# Walking a nanobody across the surface of ribonuclease VapC

The surface covered by this nanobody lies on ribonuclease VapC from Sphingosinicellaceae. It is mostly helical, with adjoining loops and a little strand, and it mixes hydrophobic side chains with several positively charged arginines.

Target sequence: MILLDTGVAINLRDQHEPTRQRLRERSSDPRISIITQVELAAGLHRKDADERRAMRLAVLLRGVTVLPFTVAEAAVYARILAVAGFSRRKLLDRLIAATAVANEVPLATVNPDDFADVPDLEIEDWR

Starting nanobody: DVQLQASGGGSVQAGGSLRLSCVASQNPSDFYLLGWYRQVPGSQRERVALIIENMTFYAGSVEGRFTISRDNAKNSIYLQMNNLKPEDSAVYYCRAFNGDDYWGQGTQVTVSS

The predicted pose of the binder on its target:
């Protein structure tokens, strides 16, 4: 079981073949955080958004399991702050990382350095 | 207007097998997503197995035991269920999505210990 960060989810939405192949070889049960779903929804309102992006998002969201953000994830986030200190810039990434840690699953990312300071996180580098 | 007709459910002992079928009123290749979901009374419908753009996806609880397939010539989608467990008991629904969602009427699967 594996949690995909928002960057990997965007690659899947956009039919990026190397990412699709990597997922095919790795897991048939991909997960995303509810935080990633929020970020993907926000992406439909950018200037470069089009009707194809909305359709591809609708397909993606039907294919993945969305993990909730509960008190368990919030407790993990508090632990990240205790170790690494507060960063507004990293807020969303750390909520996603907290989801991976709380669910005891690895995080797949194309930006592994962004998560290097998260304790107890297993990172899979999908660059 | 798309219609999906599910069949193949029934009762079986744990460790047994069943094959579900879903006949669509048009070619399955017309859909971005095809799949099977299941529901136990009092719970939300959950994903079991999907075909999305020639990739297959499975819930972790069924991976290695269930296989989704399709036969476009017969307008059909299948779910082969092996090594069935009591927790697989549910109503199984087929789904197709092309921008609109279409659902079959469901077929009951009951697995006894």
């Amino acid at each position: 079981m594996i949690l995909l960060d928002t960057g990997v989810a965007i690659n899947l939405r956009d039919q990026h073949e190397p990412t699709r192949q990597r997922l095919r070889e790795r897991s048939s049960d991909p997960r995303i955080s509810i935080i990633t779903q929020v970020e993907l929804a926000a992406g439909l309102h950018r200037k470069d958004a089009d009707e194809r992006r909305a359709m591809r998002l609708a397909v993606l969201l039907r294919g993945v399991t969305v993990l909730p953000f509960t008190v368990a994830e919030a407790a993990v986030y508090a632990r990240i702050l205790a170790v690494a200190g507060f960063s507004r810039r990293k807020l969303l990434d750390r909520l996603i990382a907290a989801t991976a840690v709380a669910n005891e699953v690895p995080l797949a990312t194309v930006n592994p350095d962004d998560f290097a300071d998260v304790p107890d996180l297993e990172i899979e580098d999908w660059r | 207007d798309v219609q999906l007709q599910a069949s193949g459910g029934g009762s079986v002992q744990a460790g047994g097998s069943l094959r579900l079928s879903c006949v669509a009123s048009q070619n399955p290749s017309d859909f971005y997503l095809l799949g099977w979901y299941r529901q136990v009374p009092g719970s939300q419908r959950e994903r079991v197995a999907l075909i999305i753009e020639n990739m297959t996806f499975y819930a972790g609880s069924v991976e290695g035991r269930f296989t989704i397939s399709r036969d476009n010539a017969k307008n059909s989608i299948y779910l082969q269920m092996n090594n069935l467990k009591p927790e697989d008991s549910a109503v199984y629904y087929c789904r197709a999505f092309n921008g609109d969602d279409y659902w079959g009427q469901g077929t009951q699967v009951t697995v006894s210990s």

All structures here were modeled, so every effect on binding is a prediction and not a measurement. Residues are numbered sequentially along each chain, without an antibody numbering scheme.

In the starting model, the binder's Y32 and L33 (CDR1) and F97 (CDR3) covered the target helix bearing M55, A58, V59 and R62. The binder's CDR2 reached across the target's Q15, R20, L23, R24, S28 and P30. Salt bridges joined the binder's R47 to the target's D29, and the binder's D101 to the target's R62. Each design below was made from the best design so far and compared with it.

## A59G

With A59G, the predicted grip on the target loosened greatly. The binder's A59, in CDR2, had only grazed the target's D29, yet the variant could not be placed reliably. So faint a contact does not explain the loss, though glycine may have made the backbone too flexible.

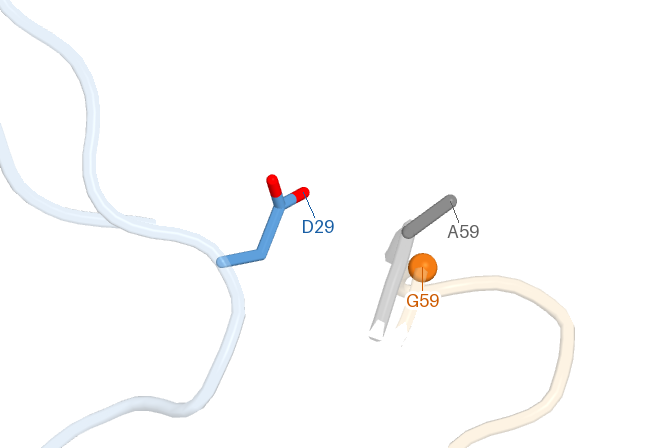
A59G beside the target's D29, with the old side chain in gray, the new one in orange and the target in blue. Each close-up shows one of several predicted models, with close polar atoms joined by dashes; only those that persist from model to model count as bonds in the text.

## F97Y

In the computational screen, F97Y was predicted to weaken binding sharply. The CDR3 phenylalanine had rested against the target's M55, A58, V59 and R62, whereas tyrosine gave no dependable model of the complex. Tyrosine adds only a hydroxyl, which may have lacked room or a hydrogen-bond partner on this largely nonpolar patch.

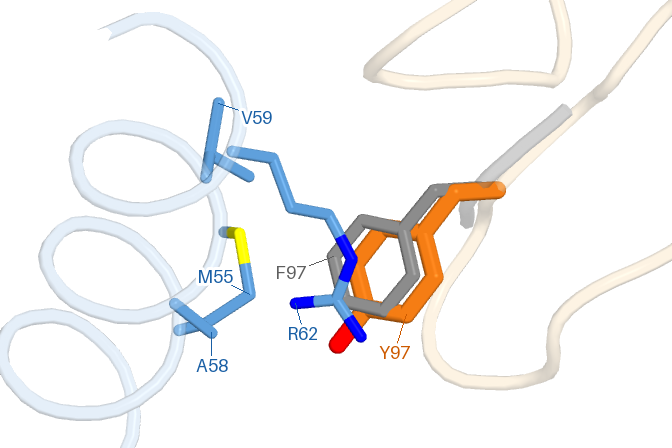
F97Y with the target's M55, A58, V59 and R62.

## F97Q

With F97Q, the modeled association seemed to deteriorate badly, and no clear binding arrangement emerged. Glutamine is flexible and polar, and it probably could not replace the flat hydrophobic face that phenylalanine had laid against the target helix.

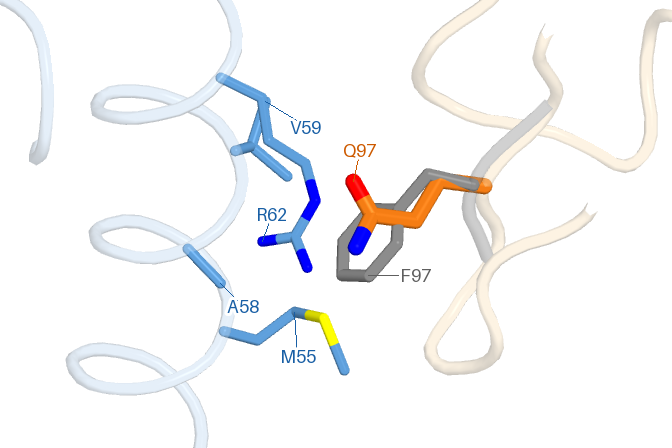
F97Q laid onto the earlier pose, with the target's M55, A58, V59 and R62.

## I52Y

The computed grip of the I52Y variant tightened. In CDR2, isoleucine had scarcely reached the target's V59 and G63, while tyrosine packed against both and extended to L12. The larger ring probably filled space that had been left open.

Nearby contacts shifted too. The binder's R47 gained a hydrogen bond to the backbone of the target's R62, and its F57 met the target's D29. The binder's Y58 and E63 lost their hydrogen bonds to the target's S28, with E63 turning to S27. This became the best design so far.

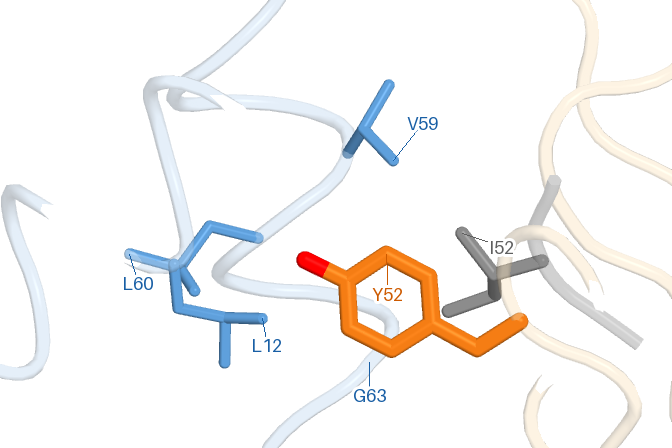
I52Y with the target's L12, V59, L60 and G63.

## F57K and F97K

Together, F57K and F97K were predicted to weaken binding severely. The binder's F57, in CDR2, had covered the target's L23, S28, D29 and P30, while F97 lay on the target's A58, V59 and R62. With the lysines, the binder's position became uncertain. Trading rings for positive charges plausibly suited this arginine-rich surface poorly, but the effects of the two changes cannot be separated.

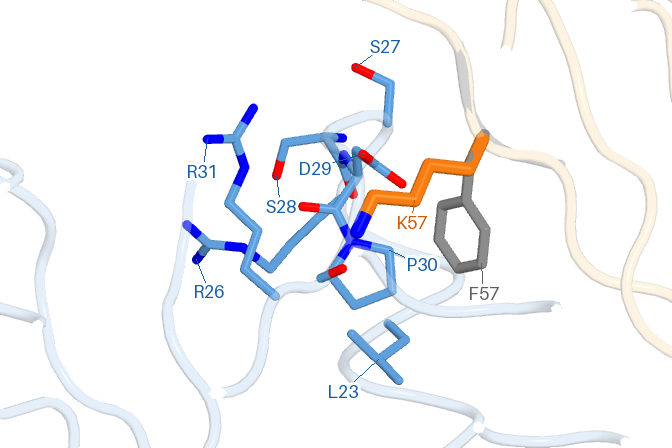
F57K laid onto the earlier pose, with the target's L23 and R26 through R31.

## F57S

With F57S, the predicted association deteriorated markedly. The ring had spanned the target's L23 and the loop from S28 to P30, and the serine variant found no convincing fit. A small polar side chain probably left that surface uncovered.

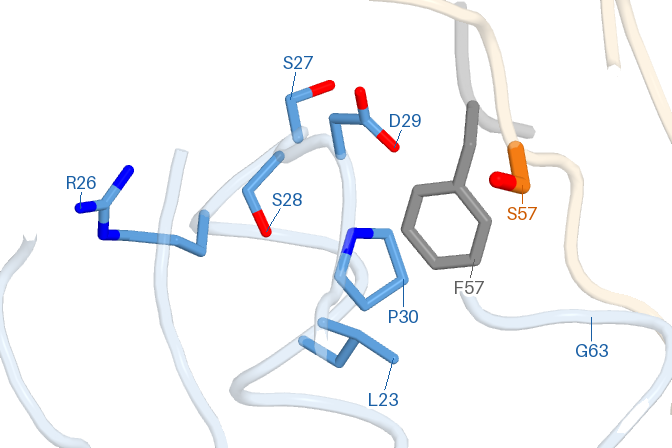
F57S with the target's L23, R26 through P30, and G63.

## E53H

The modeled grip of the E53H variant loosened greatly. The CDR2 glutamate had touched and hydrogen-bonded to the target's Q15, and made a backbone hydrogen bond with R20. Histidine yielded no trustworthy placement. Its bulkier, mostly neutral ring may have been a poor substitute for an acid beside a target arginine.

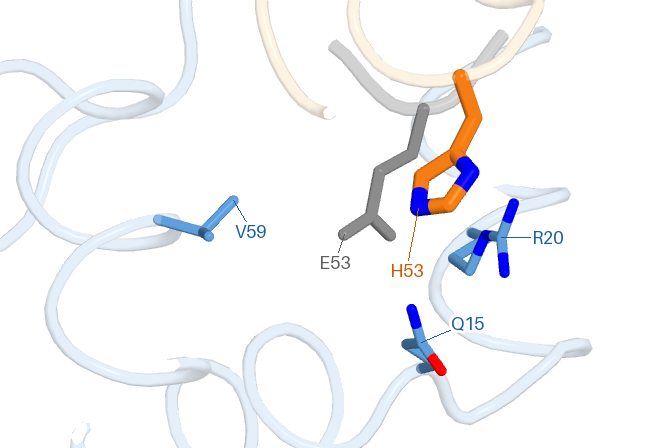
E53H laid onto the earlier pose, with the target's Q15, R20 and V59.

## F97W

F97W was predicted to weaken binding substantially. Tryptophan touched the target's A58, V59 and R62, just as phenylalanine had. However, the binder's Y32 lost its packing against the target's M55, and the binder's R95 came away from the target's R62. The larger ring may have kept its own contacts at its neighbors' expense.

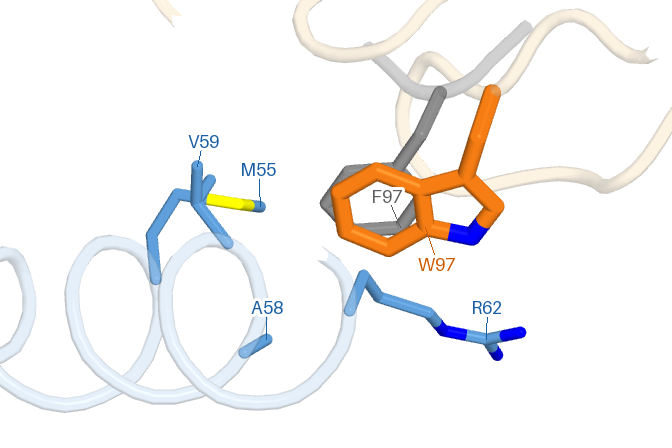
F97W with the target's M55, A58, V59 and R62.

## Y52R

With Y52R, the computed association seemed to deteriorate steeply. Tyrosine had lain against the target's L12, V59 and G63, and arginine left the complex poorly defined. Those nonpolar partners presumably offered nothing to compensate for burying a charge.

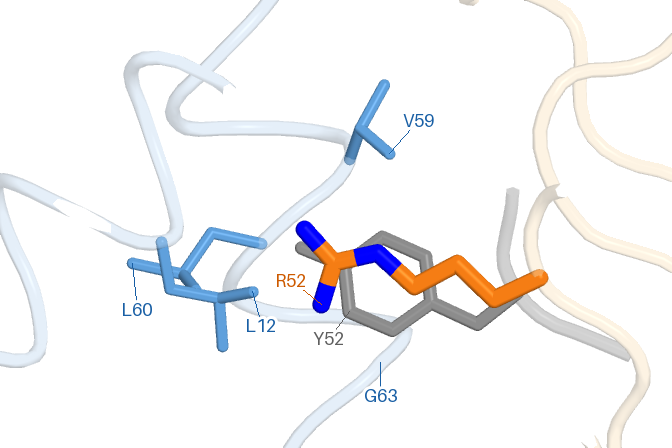
Y52R laid onto the earlier pose, with the target's L12, V59, L60 and G63.

## L34I

The predicted grip of the L34I variant tightened. Neither leucine nor isoleucine at this CDR1 position kept a steady contact with the target. Elsewhere, the binder's E53 gained a salt bridge to the target's R56 and lost its hydrogen bond to Q15. Isoleucine branches closer to the backbone and may have adjusted how the binding loops sat, an indirect effect that the contacts cannot confirm. L34I was carried forward with I52Y.

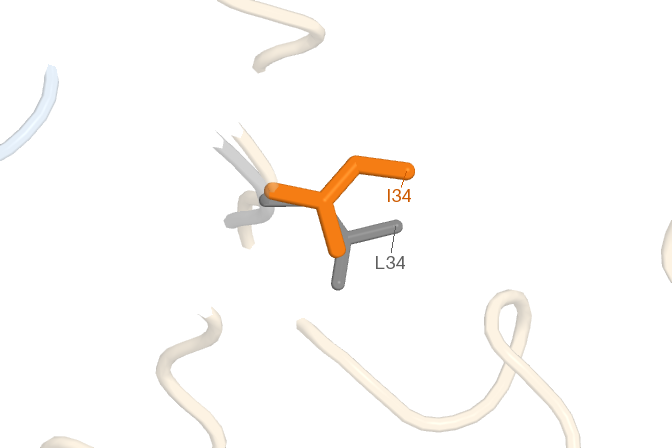
L34I, with no target residue close enough to be drawn.

## D101H

In the screen, D101H was predicted to weaken binding greatly. The CDR3 aspartate had lain against the target's R62 and formed a salt bridge with it, while histidine gave no reliable complex. The binder's R95 also sat near that arginine, so the acid may have been offsetting repulsion between like charges.

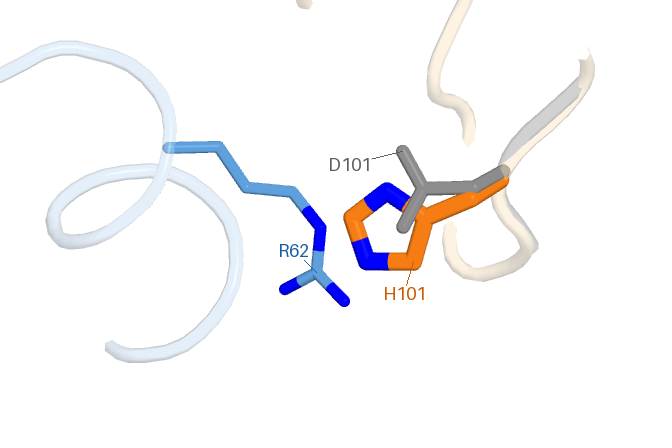
D101H laid onto the earlier pose, with the target's R62.

## M55Y and F57N

With M55Y and F57N, the modeled association deteriorated severely. The binder's M55 had packed against the target's R20 and L23, and its F57 against L23 and the neighboring target loop. The variant could not be positioned with confidence. Losing the phenylalanine may have been enough, as F57S suggested, so the effect of M55Y alone remained unknown.

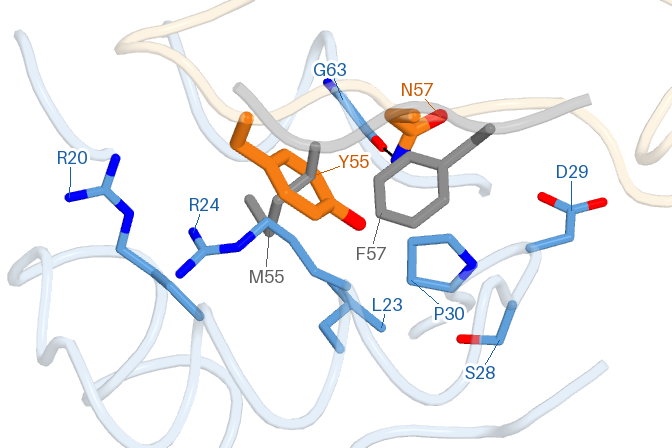
M55Y and F57N with the target's R20, L23, R24, S28 through P30, and G63.

## F57H

The computed grip of the F57H variant loosened sharply. No credible arrangement replaced phenylalanine's contacts with the target's L23, S28, D29 and P30. Histidine is aromatic but smaller and more polar, which suggests that the site needed hydrophobic bulk as well as a ring shape.

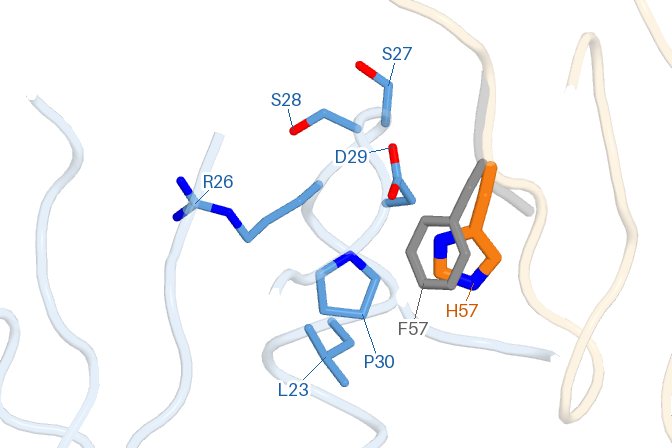
F57H laid onto the earlier pose, with the target's L23 and R26 through P30.

## E53S

E53S was predicted to weaken binding by a wide margin. Glutamate now had a salt bridge to the target's R56 alongside its backbone hydrogen bond with R20. Serine, which gave no settled placement, was probably too short to reach R56 and had no charge to pair with it.

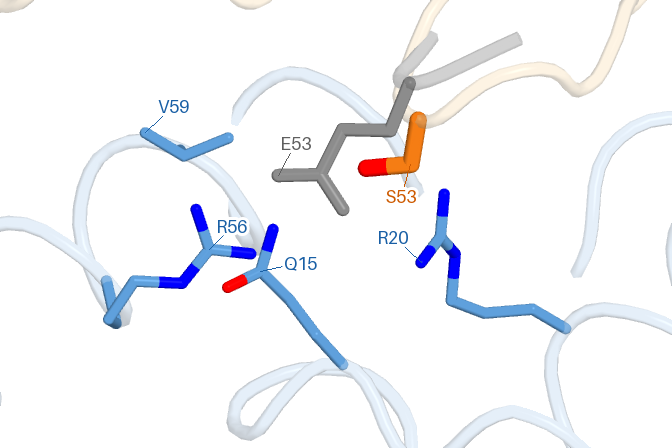
E53S laid onto the earlier pose, with the target's Q15, R20, R56 and V59.

## Y58L

With Y58L, the predicted association seemed to hold. The CDR2 tyrosine had shared a backbone-to-backbone hydrogen bond with the target's S27, whereas leucine only brushed S28 and D29.

The binder's Y52 exchanged the target's L12 for L60, and its E53 gained a hydrogen bond to the target's Q15 and a salt bridge to R20. Meanwhile, the binder's R47 and M55 lost packing against the target's D29 and L23, respectively. Gains and losses may have canceled, and the change was not kept.

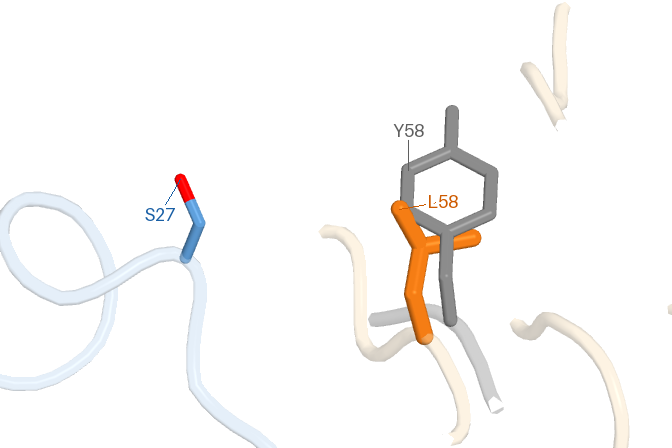
Y58L with the target's S27.

## Y52L and E53S

With Y52L and E53S, the modeled grip loosened. The old residues had engaged the target's L12, V59, G63, R20 and R56. The binder now sat differently, with its L52 on the target's L57 and A58 and its S53 on the target's L61. Because the pose had moved, the milder loss than with E53S alone does not show that leucine repaired the original interface.

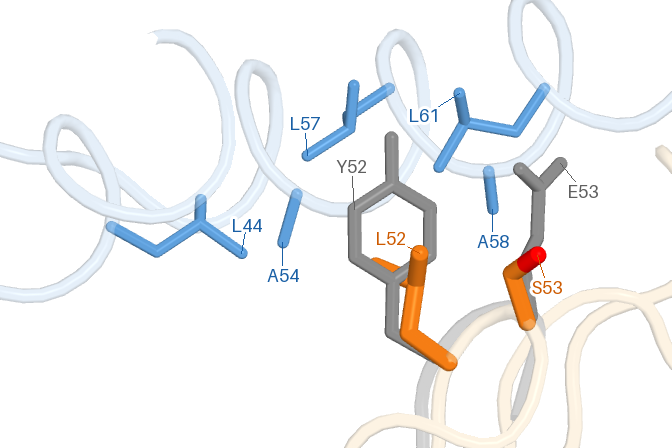
Y52L and E53S, with the old binder laid onto the new pose beside the target's L44, A54, L57, A58 and L61.

## E53Q

E53Q was predicted to weaken binding drastically. Glutamate's links to the target's R20 and R56 gave way to an uncertain placement. Glutamine has nearly the same size and shape but no charge, making this the clearest hint that the negative charge mattered.

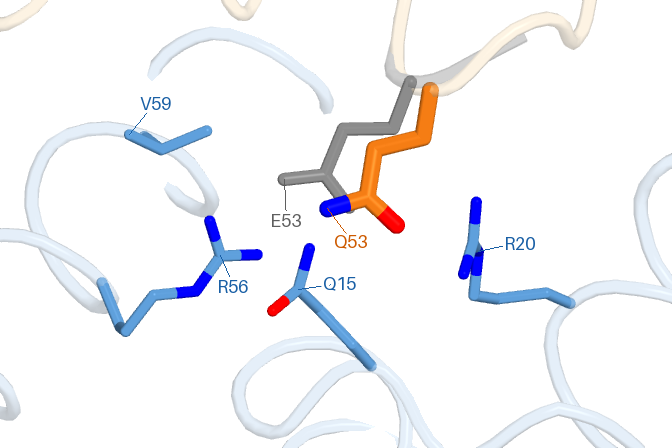
E53Q laid onto the earlier pose, with the target's Q15, R20, R56 and V59.

## T56L and Y58R

With T56L and Y58R, both in CDR2, the computed association seemed to improve. Threonine had skimmed the target's R26 and S27, and leucine was just as lightly engaged with S28. The backbone hydrogen bond from binder position 58 moved from the target's S27 to S28.

The binder's Y52 gained the target's L60, and its E53 gained a hydrogen bond to the target's Q15 and a salt bridge to R20. The binder's R47 lost its packing on the target's D29 and its bond to the R62 backbone, and the binder's L50 left the target's G63. Y58L had brought the same gains at Y52 and E53 without benefit, so these contacts do not fully explain the result. Both changes were kept, and neither can be credited alone.

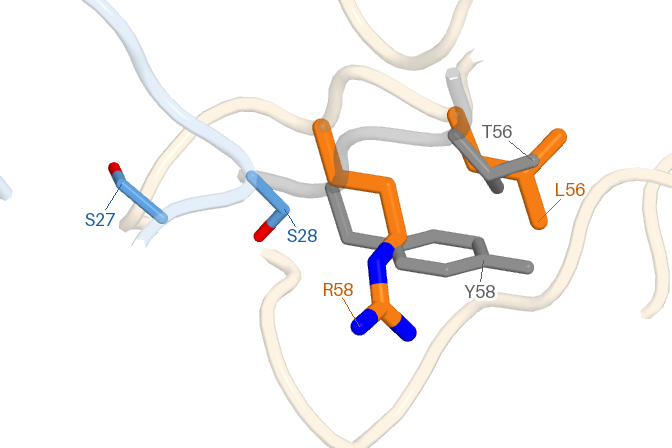
T56L and Y58R with the target's S27 and S28.

## The final design

The best design overall carried L34I, I52Y, T56L and Y58R. It was predicted to bind far better than the starting nanobody, and its interface was modeled with confidence.

Final sequence: DVQLQASGGGSVQAGGSLRLSCVASQNPSDFYLIGWYRQVPGSQRERVALIYENMLFRAGSVEGRFTISRDNAKNSIYLQMNNLKPEDSAVYYCRAFNGDDYWGQGTQVTVSS

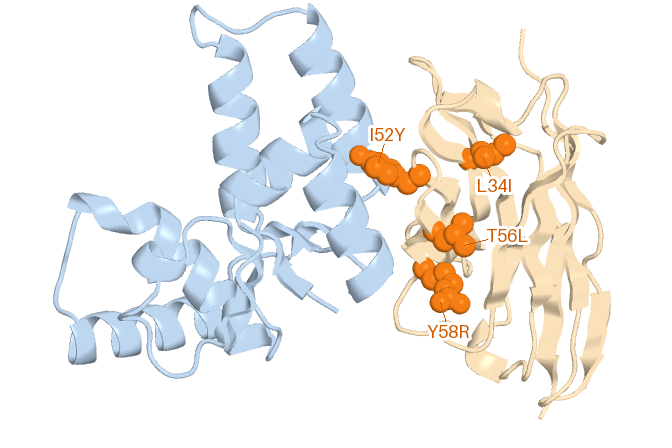
The final complex, with the target in pale blue, the binder in pale orange and the side chains that differ from the start as orange spheres.

## What this target wants from a binder

The predictions favored well-fitted aromatic side chains at binder positions 52, 57 and 97. Tyrosine at 52 covered the target's V59, L60 and G63, and did better than isoleucine or arginine. Phenylalanine at 57 covered the target's L23, P30 and G63, where smaller polar replacements fared poorly. Phenylalanine at 97 fitted the target's M55, A58, V59 and R62, and even tyrosine and tryptophan were strongly disfavored there.

The models also favored acids facing the target's arginines, with the binder's E53 toward R20 and R56 and its D101 toward R62. The binder's Y32, L33, R47 and M55 supplied supporting contacts, although none was changed alone.

The edge of the interface looked more tolerant. Binder position 58, which bonded through its backbone, accepted leucine, and arginine there was favored together with leucine at 56. Residues with little or no contact still mattered, since the predictions preferred isoleucine at binder position 34 and alanine over glycine at 59. Above all, they argued against removing the acids at 53 and 101, or putting charged or small polar side chains where the rings met the target.